# A nanobody against a Bradyrhizobium DUF892 family protein

The target was a DUF892 family protein from Bradyrhizobium, possibly just one domain of it: MKDLQKHLKKLRTDAAECKLISDLATDLEKRELFARLTDHLSVLASEVERAISAKVSQHGDGAIKTVARCSRIGSGFTTAALM

The starting nanobody, numbered sequentially along its chain, was: QVQLQESGGGLVQAGGSLRLSCAASGYIFGILAMGWYRQAPGKEREFVAAILPDGTIYYADSVKGRFTISRDNAKNTVYLQMNSLKPEDTAVYYCAAIAFSYPLRQYWGQGTQVTVSS

Backbone model:
């Protein structure tokens, strides 16, 4: 549970940072890339939040596996889609 | 909701200084970053500076070395110290906050005018 909450905080912070990098960028391709990363990280943060809520009310083993898989992909972010 | 209140704008001579303030209120626990943007007449709004909760700071190249962003977490307030002001810095300055919701949301102040005359 504490690990998921730490991961949620990191996802939210990373999404905010990508938003700022997108806004700072003068190159259109860089701006669009970081805007997409912001959106994807925000979606992942929402998935982790739902998994935390499911654990409090009832067990959600499938949600935990999904979160773990996305976290590993997130640590090696490239231009590849996360969807 | 997050509400943002700017202050500190005005008219200043080139080479002068101003300090902008922005106080956040409302749902402040969801704030992930605060910062400043500006918009000159006939131009697009542009990023100026932002600070994250861990102290990470970003500046636009055009203001690096002249502007300093800082944050007072106890007051939920960010400051923009603007030194060595140039006529090119003339713009409406907007405070912005990024807060988590689904989706990620950005909140804006009403803006404060900064005018630099030479």
């Amino acid at each position: 549970m504490k690990d998921l909450q730490k991961h949620l905080k990191k996802l939210r912070t990373d999404a905010a940072e990508c938003k700022l990098i997108s806004d700072l960028a003068t190159d259109l391709e860089k701006r669009e890339l970081f805007a997409r990363l912001t959106d994807h990280l925000s979606v992942l943060a929402s998935e982790v939040e739902r998994a935390i809520s499911a654990k409090v009310s009832q067990h959600g083993d499938g949600a935990i596996k999904t979160v773990a898989r996305c976290s590993r992909i997130g640590s090696g972010f490239t231009t590849a889609a996360l969807m | 909701q997050v509400q943002l209140q700017e202050s500190g704008g005005g008219l200043v001579q080139a080479g002068g200084s101003l300090r902008l303030s922005c106080a956040a209120s409302g749902y402040i626990f969801g704030i992930l970053a605060m910062g400043w943007y500006r918009q000159a007449p006939g131009k697009e709004r542009e990023f100026v500076a932002a600070i994250l909760p861990d102290g990470t700071i970003y500046y636009a190249d055009s203001v690096k070395g002249r502007f300093t962003i800082s944050r007072d977490n106890a007051k939920n307030t960010v400051y923009l110290q603007m030194n060595s002001l140039k006529p090119e810095d003339t713009a409406v300055y907007y405070c912005a906050a990024i807060a988590f919701s689904y989706p990620l949301r950005q909140y804006w102040g009403q803006g404060t005018q900064v005018t630099v005359s030479s």

Every structure and binding outcome here was computed, and none was measured.

## The CDR3 loop and its neighbors

We began with L104S, at a CDR3 leucine that only grazed the target's A15 and S42. Predicted binding fell sharply. The mutant found no reliable pose, which such light contacts hardly explained, so we kept the starting sequence as our working design.

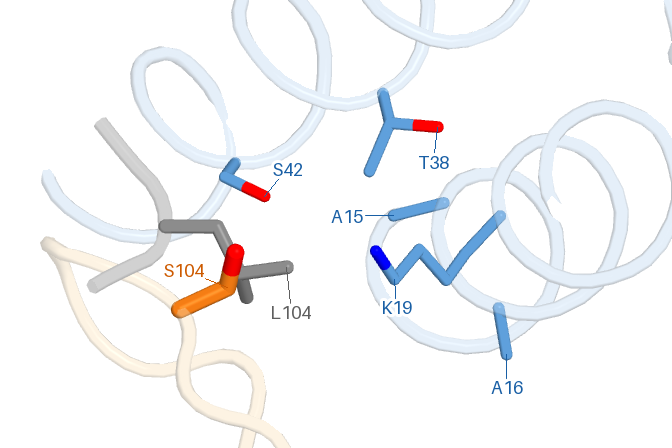
L104S near the target's A15 and S42, with the old side chain gray, the new one orange and target residues blue. Dashes in these pictures mark polar contacts in a single prediction; the text follows the consensus of the predictions, so the two can differ.

Next came L32M/Y59P. In CDR1, L32 rested on the target's R12 and A16, while Y59 in CDR2 brushed its L24. Against the working design, the pair was predicted to be far weaker. No dependable pose emerged; proline may have distorted the backbone, but either replacement could have been responsible.

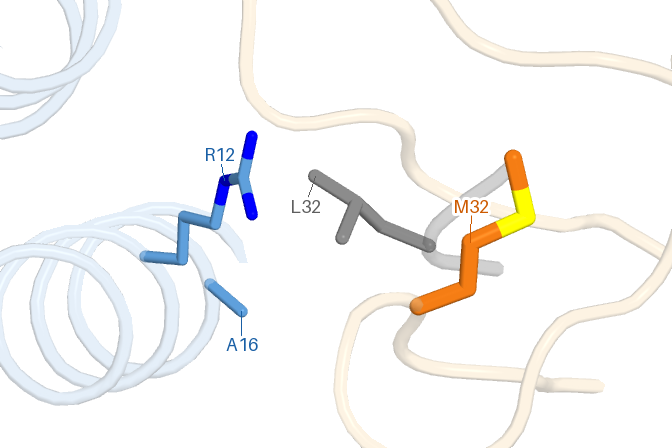
L32M beside the target's R12 and A16.

L32V/F100W changed that same leucine and a CDR3 phenylalanine lying against the target's R12. Computed affinity decreased. Tryptophan reached the target's S42 and A45 as well, and the binder's Y102 picked up S42, but valine, presumably too short, lost R12.

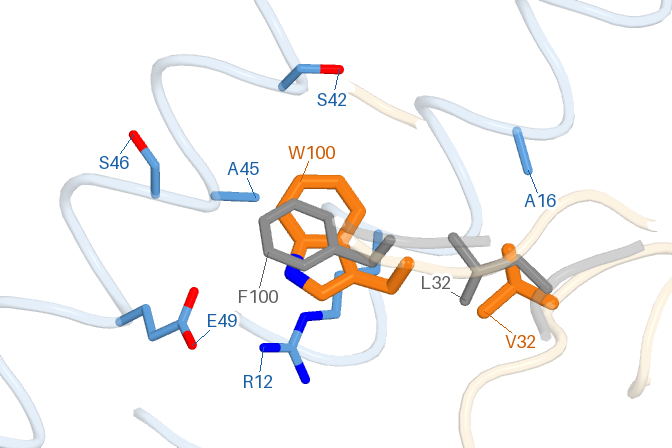
L32V/F100W with the target's R12, A16, S42 and A45.

In Y58N/F100L, F100 changed alongside a CDR2 tyrosine that hydrogen-bonded to the target's E17 and covered I21 and L24. This mutant was a much weaker predicted binder. Its placement was uncertain, perhaps because two broad aromatic surfaces had gone at once.

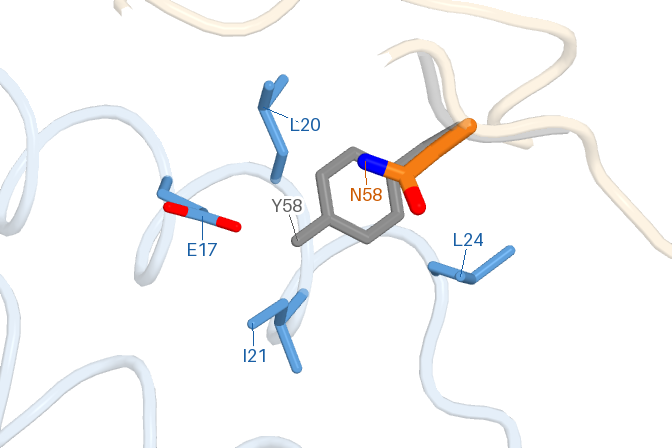
Y58N laid onto the earlier pose, near the target's E17, I21 and L24.

I28T replaced a CDR1 residue with no lasting hold on the target. Modelled binding dropped steeply. There was no trustworthy pose, and the contacts offered no explanation.

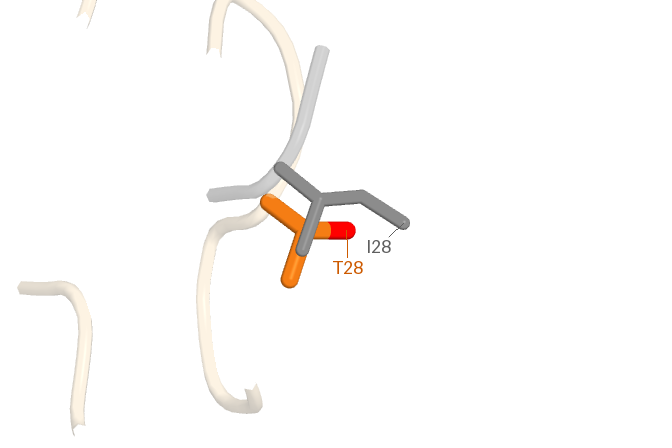
I28T laid onto the earlier pose, with no target residue close enough to draw.

L104V returned to the leucine near the target's A15 and S42. Compared with the working design, it was predicted to be weaker. Valine skimmed the target's T38, D39 and S42, and the binder's L52 lost the target's L20, suggesting a shift across the interface.

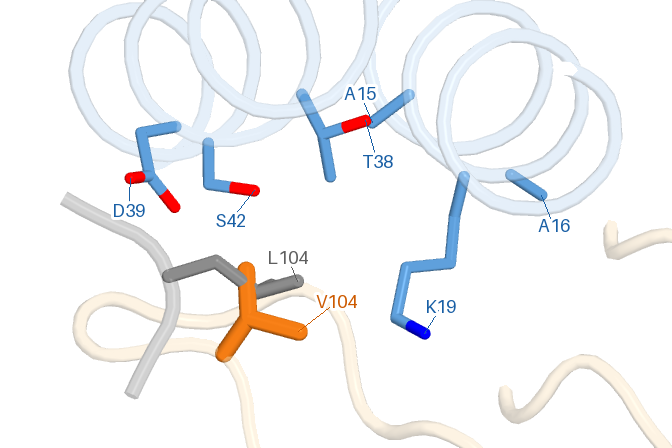
L104V near the target's A15, T38, D39 and S42.

Y58E/L104W altered that lightly engaged leucine and the tyrosine bonded to the target's E17. Expected affinity decreased greatly. No convincing pose formed; glutamate might have repelled E17, or tryptophan might have been too bulky.

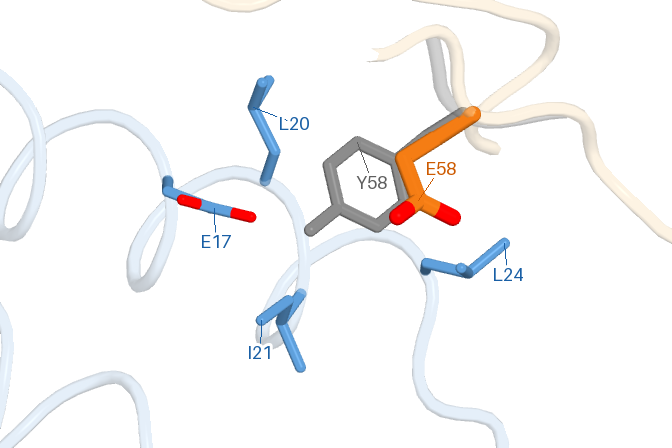
Y58E laid onto the earlier pose, near the target's E17, I21 and L24.

Then we had F100W alone, at the ring against the target's R12. It was a stronger predicted binder and became the working design. Tryptophan kept R12, extended to S42 and A45, and hydrogen-bonded to E49, probably through the ring NH that phenylalanine lacks. That pointed to L32V as the liability in the earlier pair.

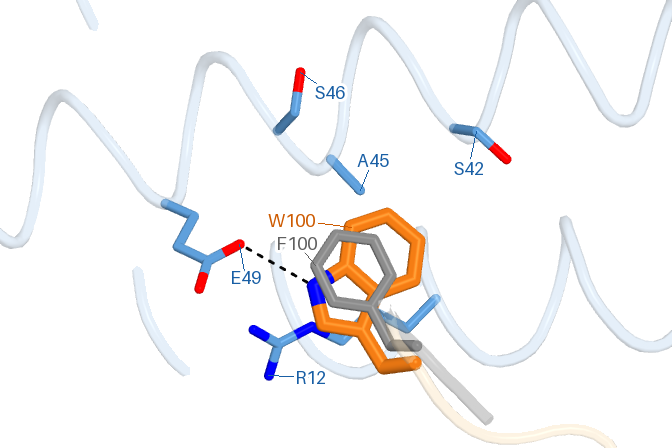
F100W among the target's R12, S42, A45 and E49.

## CDR2 and the surface around the target's E17 and L20

A50Y/L52F changed two CDR2 residues that sat on the target's L20, with L52 also meeting E17. Predicted binding was greatly reduced. The model could not place this mutant reliably, plausibly because two added rings crowded a close fit.

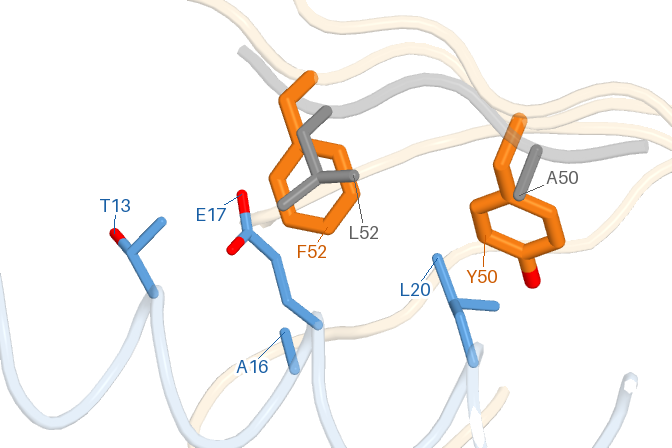
A50Y/L52F near the target's A16, E17 and L20.

L52R/T56E changed that leucine again, plus a CDR2 threonine at the fringe of the target's E17. Against the working design, it was computed to be far weaker. The pose was unresolved; arginine may have suited the nonpolar L20 poorly, and glutamate may have repelled E17.

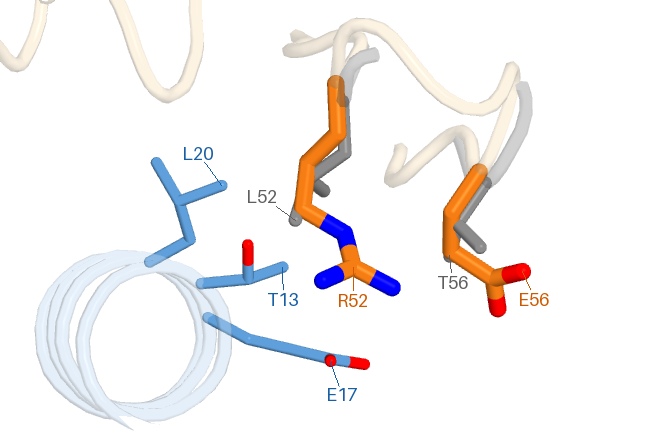
L52R/T56E laid onto the earlier pose, near the target's T13, E17 and L20.

Y58H/Y102G came next. Y58 now engaged the target's E17 and I21, while Y102 in CDR3 lay across its S42, V43 and S46. Modelled affinity increased, and both replacements were carried forward. Histidine preserved the E17 hydrogen bond and touched I21 and L24, while glycine merely brushed S46 and E49. The binder's F47 gained the target's L20, and its L104 gained A16. Smaller residues may have allowed closer seating, though neither could be credited alone.

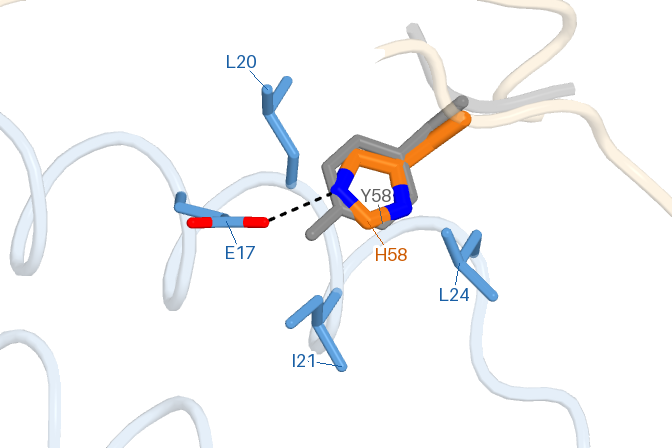
Y58H beside the target's E17, I21 and L24.

## CDR3 along the target's helices

In I98L/S101D, the isoleucine lay on the target's A16, K19 and L20, and the serine had no stable partner. The mutant was a weaker predicted binder. Leucine kept the same neighbors, aspartate found none, and the binder's W100 added packing against the target's E49, so the contacts left the decline unexplained.

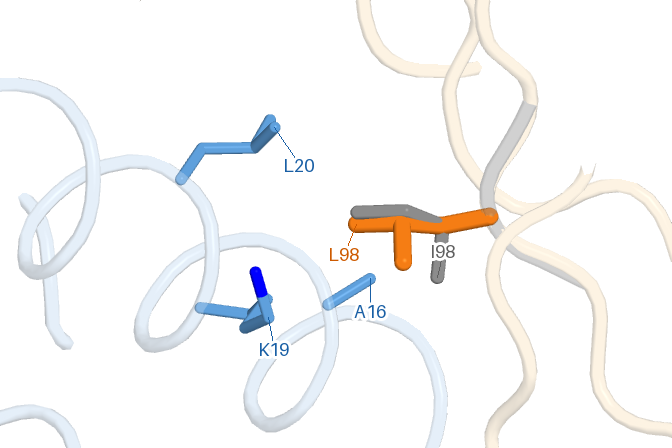
I98L against the target's A16, K19 and L20.

W100T replaced the ring spanning the target's R12, S42, A45 and E49. Computed binding fell sharply. Threonine retained only R12, and the binder's L104 lost the target's A16. A small polar side chain apparently could not bridge this gap.

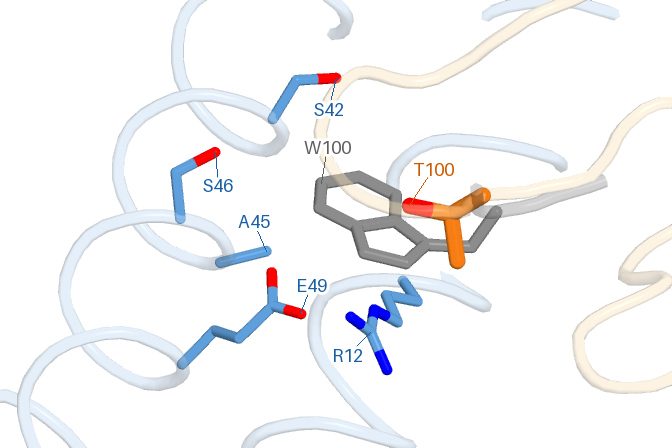
W100T with the target's R12, S42, A45 and E49.

## The rim and center of the interface

P53V/A99V changed a CDR2 and a CDR3 residue, neither in steady touch with the target. Against the working design, it was predicted to be stronger, and we kept both replacements. V53 grazed the target's T13, while V99 remained unengaged. The binder's L52 gained the target's A16 as L104 lost it. These small shifts explained little, though loop shape may have mattered.

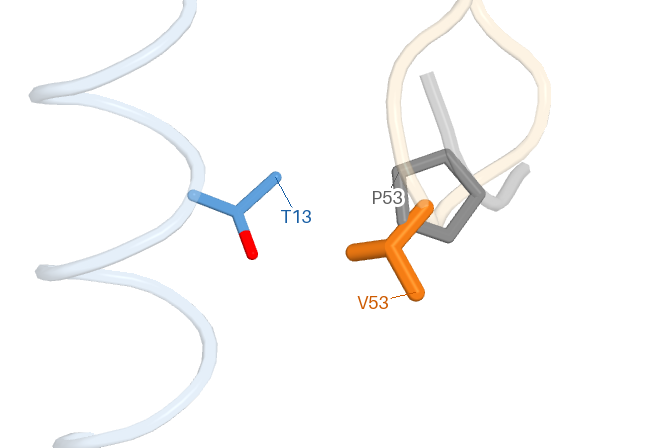
P53V near the target's T13.

I28T/T56R combined the unengaged isoleucine with the threonine bordering the target's E17. Predicted affinity was maintained, and the working design stood. Arginine formed salt bridges with the target's D14 and E17 but approached the positive K10, and the binder's L52 gained the target's T13. T28 still had no steady contact, so its earlier penalty may have depended on context.

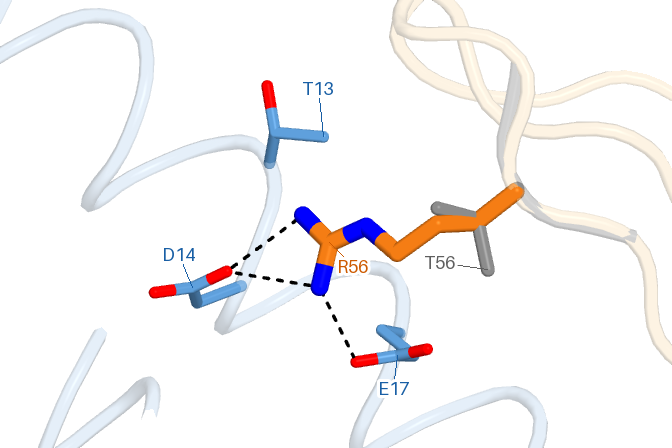
T56R near the target's T13, D14 and E17, with the old binder laid onto the new pose.

I98R/L104F replaced the isoleucine on the target's A16, K19 and L20 and the leucine now resting on A15. This mutant was a far weaker predicted binder. No credible pose appeared; arginine would have brought positive charge beside K19, and phenylalanine extra bulk.

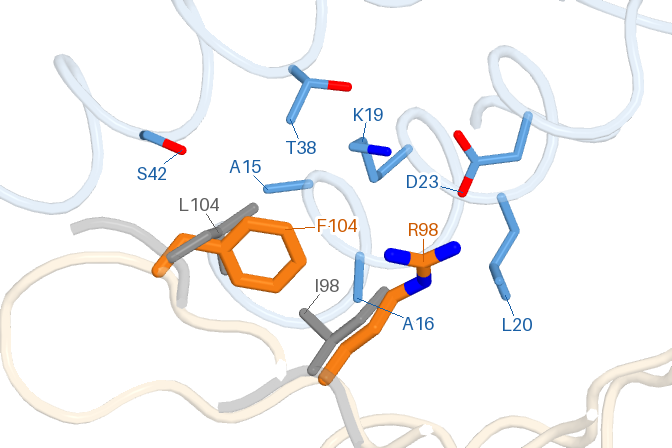
I98R/L104F near the target's A15, A16, K19 and L20.

M34R/T56R changed a CDR1 methionine with no consistent target contact and, again, the threonine near the target's E17. Expected binding was essentially unchanged, so neither was kept. R34 found no partner, while R56 again paired with the target's D14 and E17. Perhaps those salt bridges only repaid the cost of displacing water.

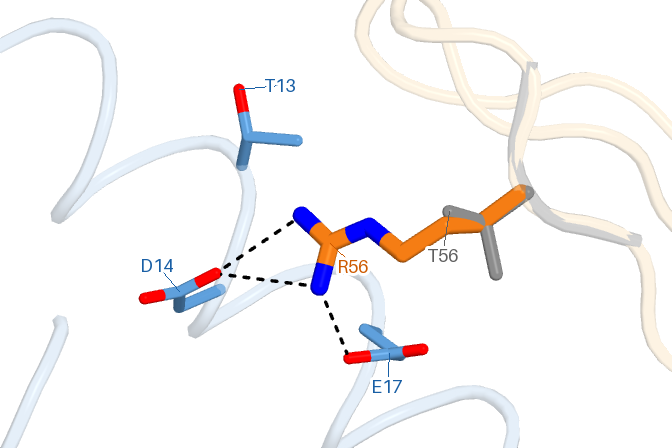
T56R beside the target's D14 and E17, with the old binder laid onto the new pose.

L32W/I98Y changed the leucine on the target's R12 and A16 and the isoleucine on its A16, K19 and L20. Against the working design, it was computed to be far weaker. Tryptophan met the target's K9 and R12, and tyrosine hydrogen-bonded to D23, but both left A16. Although the binder's L104 regained A16, its L52 lost that residue, H58 lost L24, and W100 lost its E49 bond. The larger rings probably pried the surfaces apart.

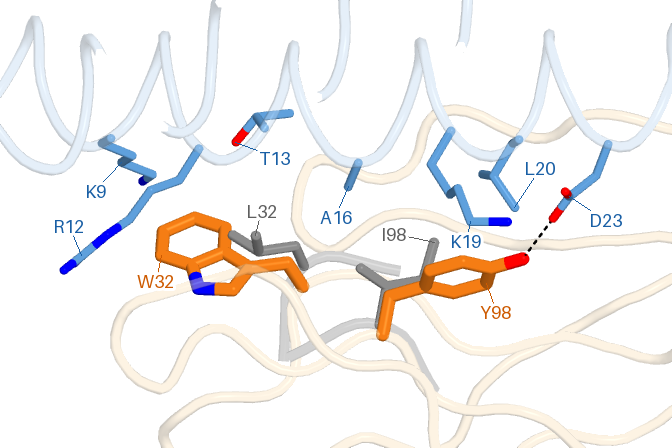
L32W/I98Y among the target's K9, R12, A16, K19, L20 and D23.

## What the target asks of a binder

The best design carried P53V/Y58H/A99V/F100W/Y102G and was predicted to bind far better than the start, with a confidently modelled interface: QVQLQESGGGLVQAGGSLRLSCAASGYIFGILAMGWYRQAPGKEREFVAAILVDGTIHYADSVKGRFTISRDNAKNTVYLQMNSLKPEDTAVYYCAAIVWSGPLRQYWGQGTQVTVSS

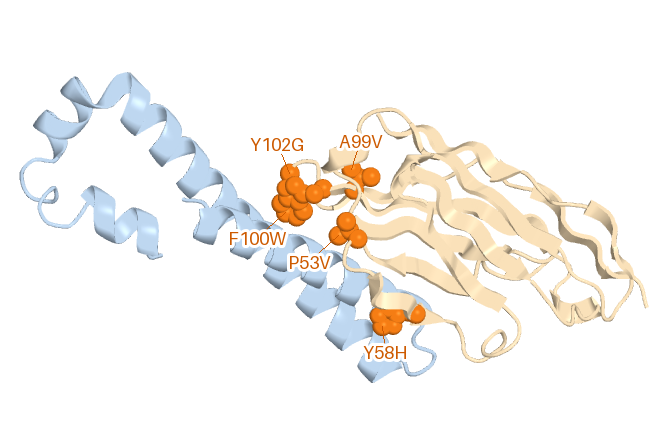
The final complex, with the target pale blue, the binder pale orange and side chains differing from the start as orange spheres.

The predictions favored compact nonpolar side chains over the target's helical patch at A15, A16 and L20, supplied by the binder's L32, A50, L52, I98 and L104, with framework F47 covering the target's L20 and L24. Around that patch they favored hydrogen-bonding partners: the binder's H58 for the target's E17, Y37 for D23, and Q106 for K19, although Y37, F47 and Q106 were never varied.

The clearest preference was for tryptophan at binder position 100, reaching from the target's R12 to S42, A45 and E49. Nearby, glycine sufficed at 102, where the final backbone hydrogen-bonded to the target's S46.

The predictions argued against shrinking the binder's L32, W100 or L104. Mutants that put larger rings or charges into the nonpolar center also fared poorly, though always with two replacements at once, and those adding salt bridges at the rim brought no net gain.